User: The target is an XRE family transcriptional regulator from Cyanophyceae, possibly just one domain of it. The binder is a nanobody.

Target sequence: MNANDLKQDAPEITLESLIETSGKTQRELGIALGVTELTIRNWAKRRKIPRLDNAAALAAELGVSLKTLTRSLQIDVARVPDDTRYPSDD

Starting nanobody: QVQLVESGGGLVQPGGSLRLSCAASGFDLKDSEFNWYRQVPGQGLEWVTSILPEGLEMYADSVKGRFTVSRDNPKSTVSLQMNSLKPEDTGVYYCMASPLDDLSYRHWGQGTQVTVSS

Co-folded model of the target and the binder:
Amino acid sequence: MNANDLKQDAPEITLESLIETSGKTQRELGIALGVTELTIRNWAKRRKIPRLDNAAALAAELGVSLKTLTRSLQIDVARVPDDTRYPSDD
Amino acid sequence: QVQLVESGGGLVQPGGSLRLSCAASGFDLKDSEFNWYRQVPGQGLEWVTSILPEGLEMYADSVKGRFTVSRDNPKSTVSLQMNSLKPEDTGVYYCMASPLDDLSYRHWGQGTQVTVSS
């Protein structure tokens, strides 16, 4: 396929867009994670980066993988090894 | 080898419905974002919808409420249900896949024609 003239490309995946797609408000996420709505807003506006524990909780609450979340935070994880060869932890 | 094959296009009257399919092979679907684009006659290529591996969906404003994207990882397919079709939806619809960790890779299908005409 030749993309002669891309008139309109897909929107950037951002934390704001993940939140919108989830159907949750930033206030609801703050309550669920035990942080302020301002904290959520600072992450969504990329003014601050969540610590790893909060990032894990955020990904879980949004129902997305950490790979999707880190992409939404503009963190490049292309060199991080894939650990999907452990499909279950019985 | 990565391959995407679209199907399901055709001629339909305004207000009608079509379901497009994108059959994927040669890569791991669970790590890829899938996208539908369309090329409207006389215009460039425009984004229509995306679906993430987790099943999160994004839609262009022009198709929200009328189109539904879905993926079936066991069958290696992505589908686009198009309802309430309008003449302005006419175009060649392309499936495009990108790995989540390397968006510079874009794998395109061959396209399938959708024509909405009375």

Where is the site?

Model: It spans the target's N-terminal tail, the helix around Thr21 and the stretch from Val64 to Ala78. The nanobody's framework holds the tail, its CDR2 lies near Thr21 and Val64, and its CDR1 and CDR3 face Lys67 and Arg71. Numbering is sequential along each chain, with no antibody scheme. Every structure, and every verdict on whether binding rises, falls or holds, is computed rather than measured.

User: Each variant builds on the best design so far, the parent. What does p.Asp101Val do in CDR3?

Model: The modelled interface is about as good as before, so the parent stays. Asp101 rests against the target's Ala78, whereas valine only grazes Ala78 and Lys67. The binder's Leu100 also loses contact with target Arg71.

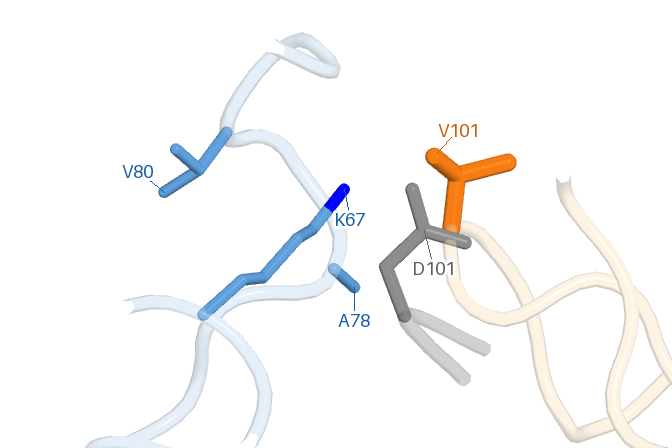
Close-up of p.Asp101Val near target Lys67, Ala78 and Val80, with the old side chain gray, the new one orange and target residues blue. Each close-up shows one of several predicted models, with close polar atoms joined by dashes; the text goes by what most predictions agree on, which may be fewer bonds.

User: What about p.Ser50Pro in CDR2 with p.Asp101Asn?

Model: This variant is predicted to bind far more weakly and is dropped. In the parent, Ser50 brushes target Ala10 and Asp101 meets Ala78, but the variant cannot be placed reliably. Proline may distort the strand at position 50, though neither substitution is tested alone.

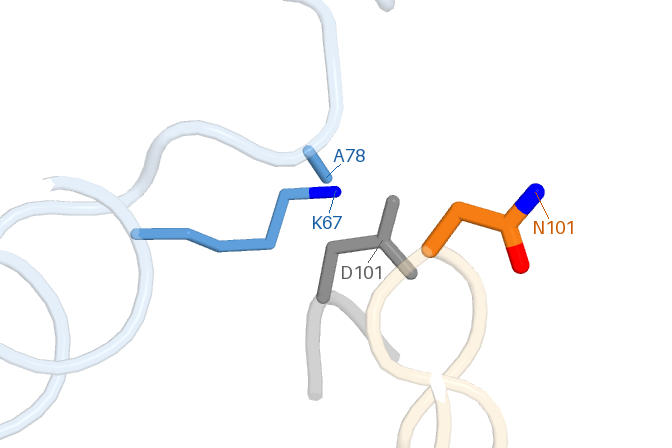
p.Asp101Asn overlaid on the parent's pose, near target Lys67 and Ala78.

User: And p.Glu33Val in CDR1 with p.Asp101Val?

Model: The modelled interface improves, and this becomes the parent. Position 33 trades a salt bridge with target Arg71 for nonpolar contact with Ile13. The pose shifts, and Val101 now lies against target Lys67, Val77 and Ala78, forming backbone hydrogen bonds with the latter two. The binder's Asp31 loses its salt bridge to target Lys67.

Since Val101 alone changes little, the gain presumably comes from Val33 or from the pairing. Both valines find hydrophobic neighbours, which may suit them better than the acids they replace.

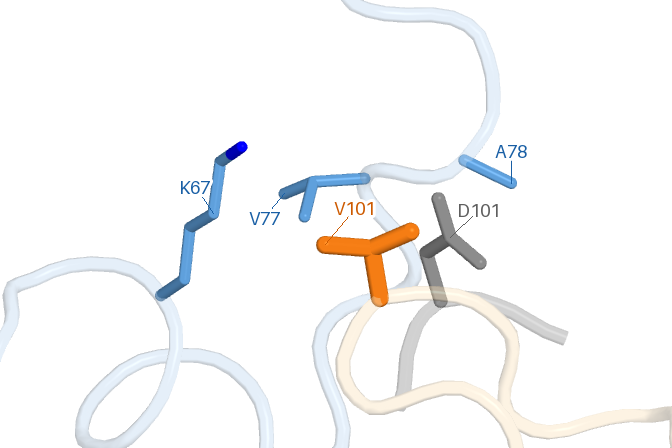
p.Asp101Val beside target Lys67, Val77 and Ala78.

User: What happens with p.Leu100Arg and p.Leu103Ser, both in CDR3?

Model: Together they are predicted to weaken binding, so neither is kept. Leu100 covers target Lys67, Thr68 and Arg71, and its backbone hydrogen-bonds to Arg71. Leu103 lies along target Arg71, Gln74, Ile75 and Asp76. In the shifted pose, Arg100 only skims Ala78 and Ser103 has no lasting partner. Lost packing and a positive charge introduced near a basic patch could both contribute.

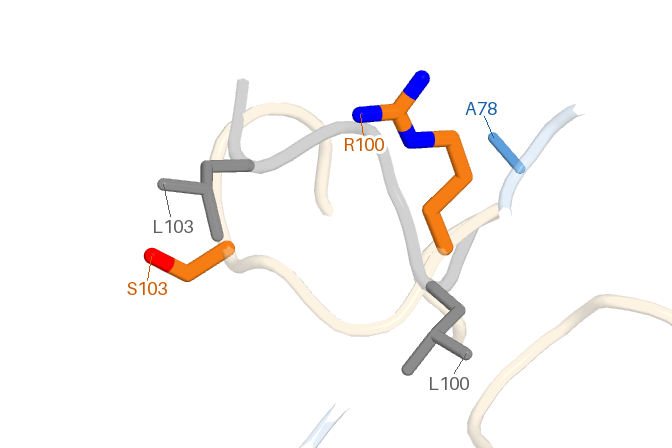
p.Leu100Arg and p.Leu103Ser near target Ala78, with the parent overlaid on the new pose.

User: How does p.Leu56Ser fare in CDR2?

Model: Predicted binding is essentially level, and the parent stands. Leucine sits against target Thr21, while serine makes only glancing contact with Thr21 and Val64. The pose shifts, restoring the bridge from binder Asp31 to target Lys67 and moving framework Tyr37 from target Ala10 and Pro11 back to Leu6 and Asp9, its starting partners. The leucine seems dispensable.

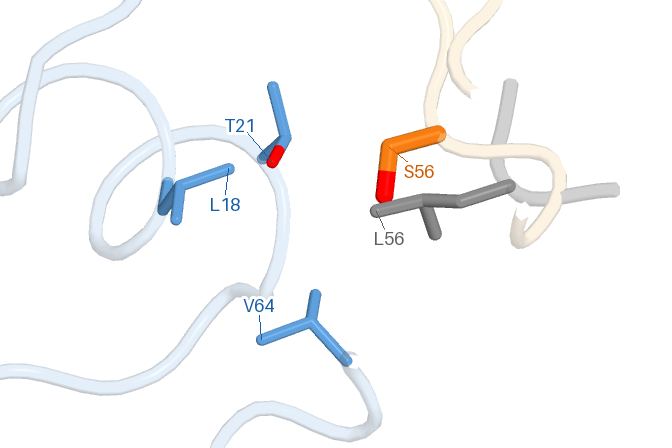
p.Leu56Ser near target Leu18, Thr21 and Val64.

User: What of p.Leu56Asn, p.Leu103Ile and p.Ser104Val together?

Model: The modelled interface deteriorates, and the variant is set aside. Asn56 gives up target Thr21 for faint contacts around Gly63. Ile103 keeps only Arg71 of the leucine's partners, and Val104 loses the serine's light touch on target Asp76. Nearby, binder Leu100 stops packing against Arg71, and Val101 against Ala78. Adjacent β-branched residues might reshape CDR3 unfavorably, but the substitutions cannot be separated.

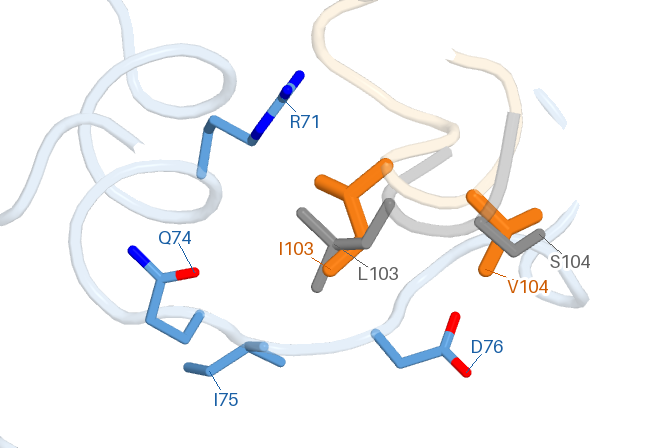
p.Leu103Ile and p.Ser104Val near target Arg71, Gln74, Ile75 and Asp76.

User: And p.Leu103Pro by itself?

Model: It is predicted to bind much more tightly and becomes the parent. Proline keeps the contact with target Arg71 but lets go of Gln74, Ile75 and Asp76. The pose shifts, with binder Asp31 regaining target Lys67 and binder Tyr37 returning to Leu6 and Asp9.

Those same shifts accompany p.Leu56Ser without benefit, so the contacts do not explain the gain. One possibility is that proline's ring restrains CDR3 in a suitable shape, which leucine, isoleucine and serine would not enforce.

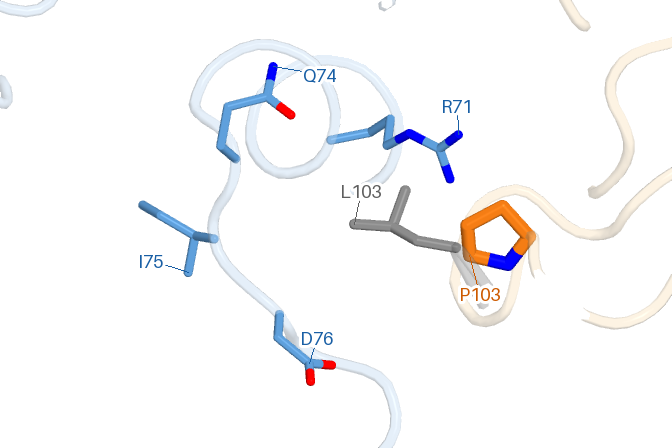
p.Leu103Pro near target Arg71, Gln74, Ile75 and Asp76.

User: What do p.Asp31Leu, p.Ser50Asp and p.Leu100Thr do?

Model: Predicted binding falls sharply, with no dependable pose, and all are discarded. The parent uses Asp31 for a salt bridge to target Lys67 and Leu100 to cover Lys67, Thr68 and Arg71. This variant alters both and puts a charge at position 50, which had only brushed target Ala10. Any of these could be responsible.

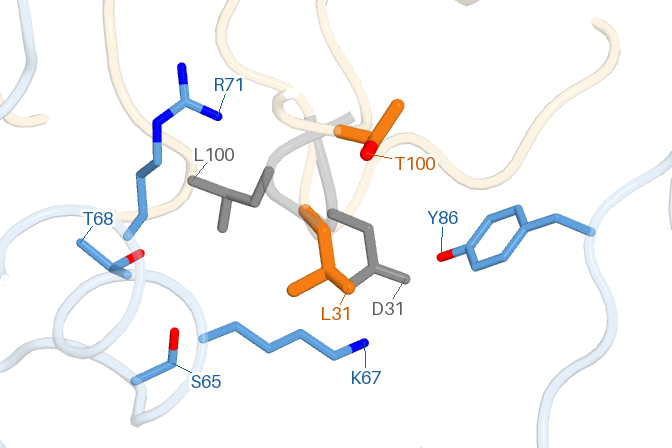
p.Leu100Thr and p.Asp31Leu overlaid on the parent's pose, near target Ser65, Lys67, Thr68, Arg71 and Tyr86.

User: How about p.Leu56Gln with p.Glu57Thr in CDR2?

Model: The modelled interface holds roughly steady, so the parent is retained. Gln56 settles against target Thr21, which leucine only grazes in this parent, and position 57 stays at the fringe of Thr21. Binder Val33 gains contact with target Ile13, while Leu100 loses its backbone hydrogen bond to Arg71. This edge appears to tolerate polar side chains.

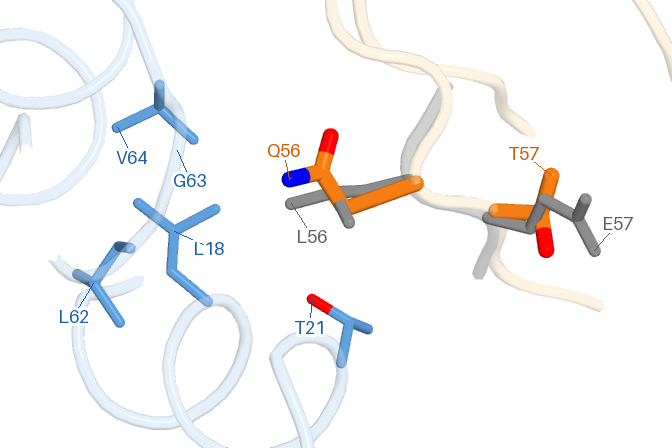
p.Leu56Gln and p.Glu57Thr near target Leu18, Thr21, Leu62, Gly63 and Val64.

User: What does p.Leu100Glu do beside the target's Lys67 and Arg71?

Model: It is predicted to weaken binding greatly and is not kept. Glutamate forms salt bridges with both residues and touches target Ala78, but the leucine's packing against Lys67, Thr68 and Arg71 goes. Binder Asp31 loses its bridge to Lys67, and binder Glu54 loses contact with target Val64 and the Ser65 backbone.

The patch seems to favor a nonpolar side chain lying along the hydrocarbon stems of lysine and arginine. That also fits the variants carrying Arg100 or Thr100.

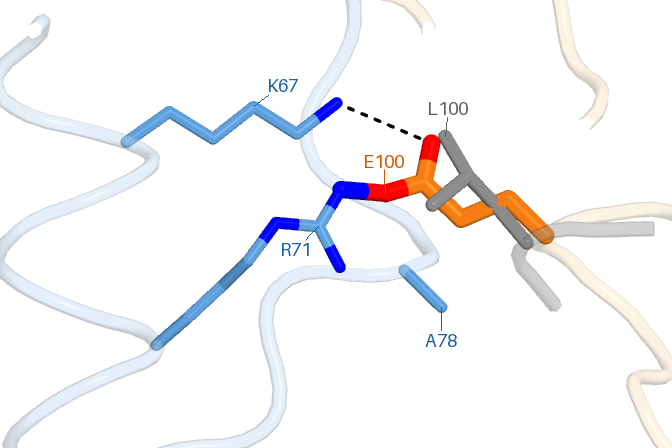
p.Leu100Glu near target Lys67, Arg71 and Ala78, with the parent overlaid on the new pose.

User: And its neighbour, with p.Pro99Leu?

Model: Binding is predicted to be weaker, so proline stays. Pro99 only skims target Arg71, and leucine makes no consistent contact. So small a contact change explains little, and proline may instead help shape CDR3.

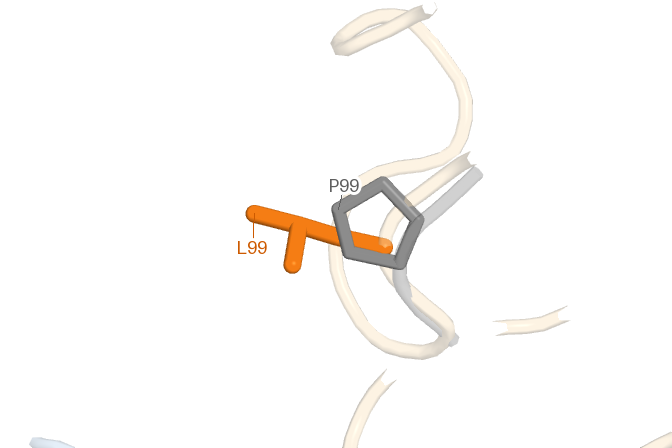
p.Pro99Leu, with no target residue close enough to be drawn.

User: What comes of p.Arg106Asn in CDR3?

Model: The modelled interface deteriorates, and the parent remains. Arg106 forms a salt bridge with Asp9 in the target's tail, while the shorter, neutral asparagine finds no stable partner. Binder Pro99 gains a backbone hydrogen bond to target Arg71, which apparently does not repay the lost charge pair.

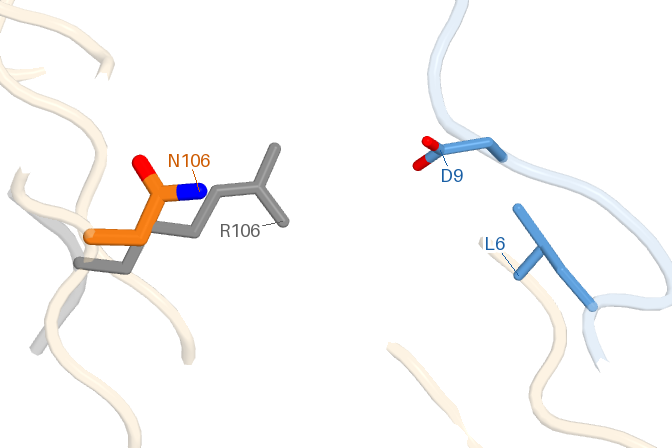
p.Arg106Asn near target Leu6 and Asp9.

User: What about p.Phe34Met in CDR1, with p.Glu57Thr and p.Met58Arg in CDR2?

Model: This variant is predicted to bind more tightly and takes over as parent. Met58 hardly reaches target Ile13, but Arg58 lies against Pro11 and Thr21 and hydrogen-bonds to Ser17 and the Glu12 backbone. Position 34 has no steady target contact either way, and position 57 still grazes Thr21. Target Ile13 exchanges binder Leu52 for Val33, and binder Leu100 loses its hold on target Arg71.

Arginine's long stem and hydrogen-bonding tip suit this mixed surface, making it the likeliest contributor, although no variant isolates it.

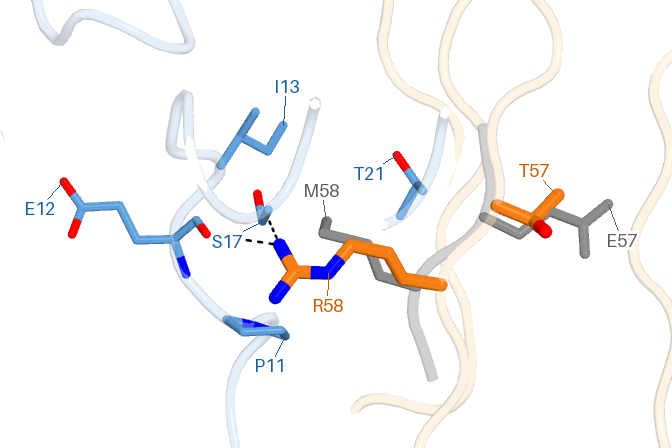
p.Met58Arg and p.Glu57Thr near target Pro11, Glu12, Ile13, Ser17 and Thr21.

User: How do p.Glu54Ile and p.Leu56Ile fare in CDR2?

Model: The modelled interface deteriorates badly, leaving no trustworthy pose, so the parent is unchanged. Glu54 nestles against target Val64 and Thr68 and hydrogen-bonds to Thr68 and to both the side chain and backbone of Ser65. Isoleucine's side chain cannot make those bonds. Leu56, against target Thr21, has tolerated other replacements, so position 54 is the stronger suspect.

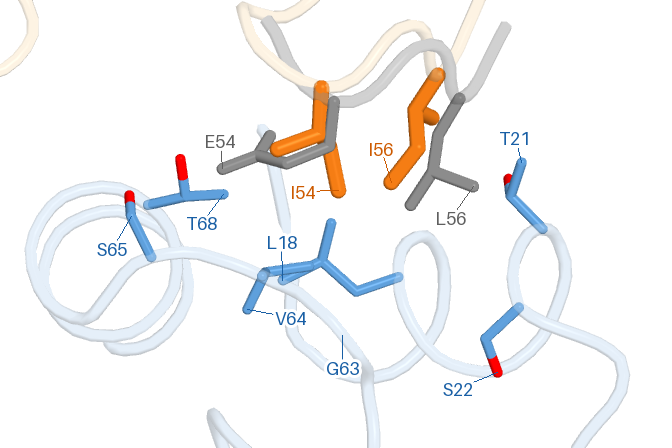
p.Glu54Ile and p.Leu56Ile near target Leu18, Thr21, Ser22, Gly63, Val64, Ser65 and Thr68.

User: And p.Glu54Ser with p.Arg106Val?

Model: The pair is predicted to weaken binding severely and is rejected, with no reliable placement on the target. Serine is probably too short to reproduce glutamate's bonds to target Ser65 and Thr68, and valine cannot form the salt bridge to Asp9. How the loss divides between them is unknown.

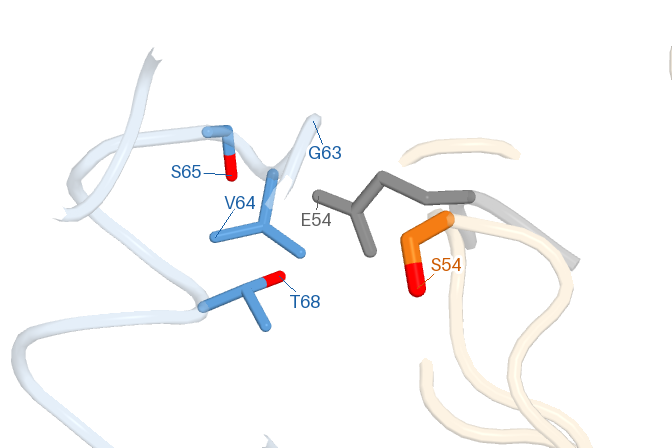
p.Glu54Ser overlaid on the parent's pose, near target Gly63, Val64, Ser65 and Thr68.

User: What do p.Asp31Ser and p.Val33Lys do in CDR1?

Model: Far weaker binding is predicted, with no convincing pose, and both are dropped. In this parent, Asp31 pairs with target Arg85, and Val33 touches Ile13 and Arg71. Serine removes the acid, and lysine would put a positive charge beside Arg71. Either could disfavor this basic surface.

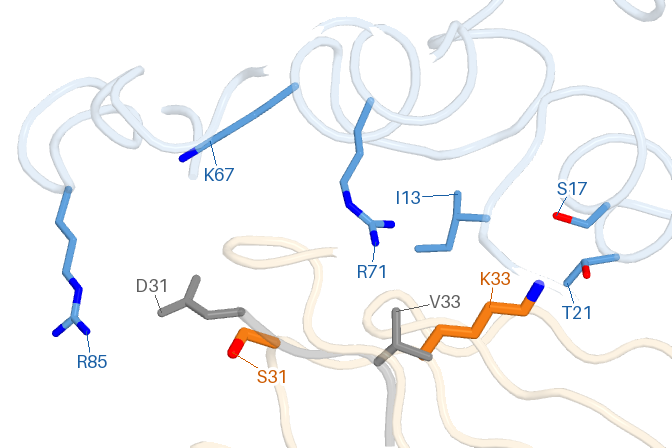
p.Val33Lys and p.Asp31Ser near target Ile13, Ser17, Thr21, Lys67, Arg71 and Arg85.

User: What about p.Asp102Ser in CDR3?

Model: Predicted binding scarcely moves, so the parent is kept. Asp102 has no regular partner on the target, and serine merely brushes Ala78, suggesting a peripheral position.

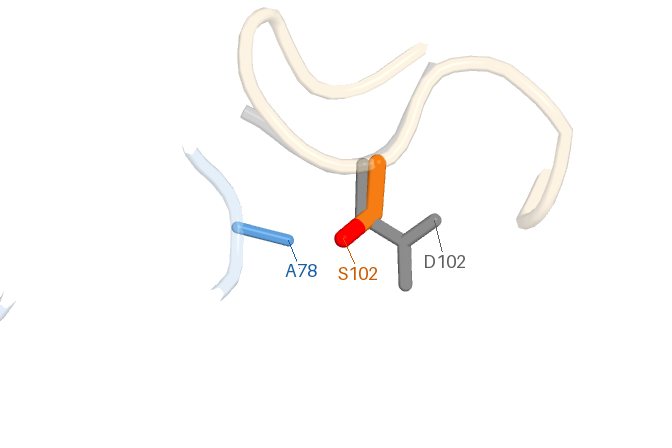
p.Asp102Ser near target Ala78.

User: Which design comes out best overall?

Model: The one carrying p.Glu33Val, p.Phe34Met, p.Glu57Thr, p.Met58Arg, p.Asp101Val and p.Leu103Pro. It is predicted to bind far more tightly than the starting nanobody, and its interface is modelled with confidence.

Its sequence is: QVQLVESGGGLVQPGGSLRLSCAASGFDLKDSVMNWYRQVPGQGLEWVTSILPEGLTRYADSVKGRFTVSRDNPKSTVSLQMNSLKPEDTGVYYCMASPLVDPSYRHWGQGTQVTVSS

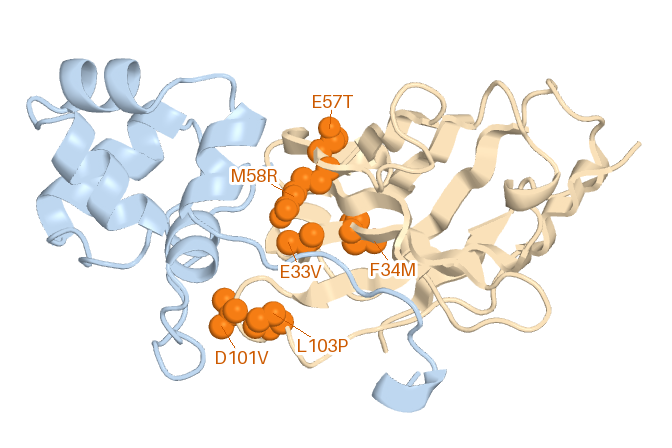
The final complex, with the target pale blue, the binder pale orange and side chains that differ from the start as orange spheres.

User: So what does this target want from a binder?

Model: The predictions favor a nonpolar, conformationally restrained CDR3: Leu100 against target Lys67 and Thr68, Val101 against Val77 and Ala78, Pro103 against Arg71, and proline retained at 99. Val33 adds hydrophobic contact with target Ile13.

Around these, they favor specific polar partners: Arg106 for target Asp9, Glu54 for Ser65 and Thr68, Arg58 for Ser17 and the Glu12 backbone, and Asp31 for Arg85. The evidence for positions 31, 33, 54 and 58 comes only from combined substitutions. Framework residues Tyr37, Gln43, Leu45, Glu46, Trp47, Tyr94 and Trp108 hold the target's tail through packing and polar bonds, though none is varied. Binder positions 56, 57 and 102 look more tolerant.

The predictions disfavor a charge at position 100, even one that makes salt bridges, and the loss of Pro99 or Arg106. Less certainly, they argue against lysine at 33, proline or aspartate at 50, and replacing the acids at 31 and 54.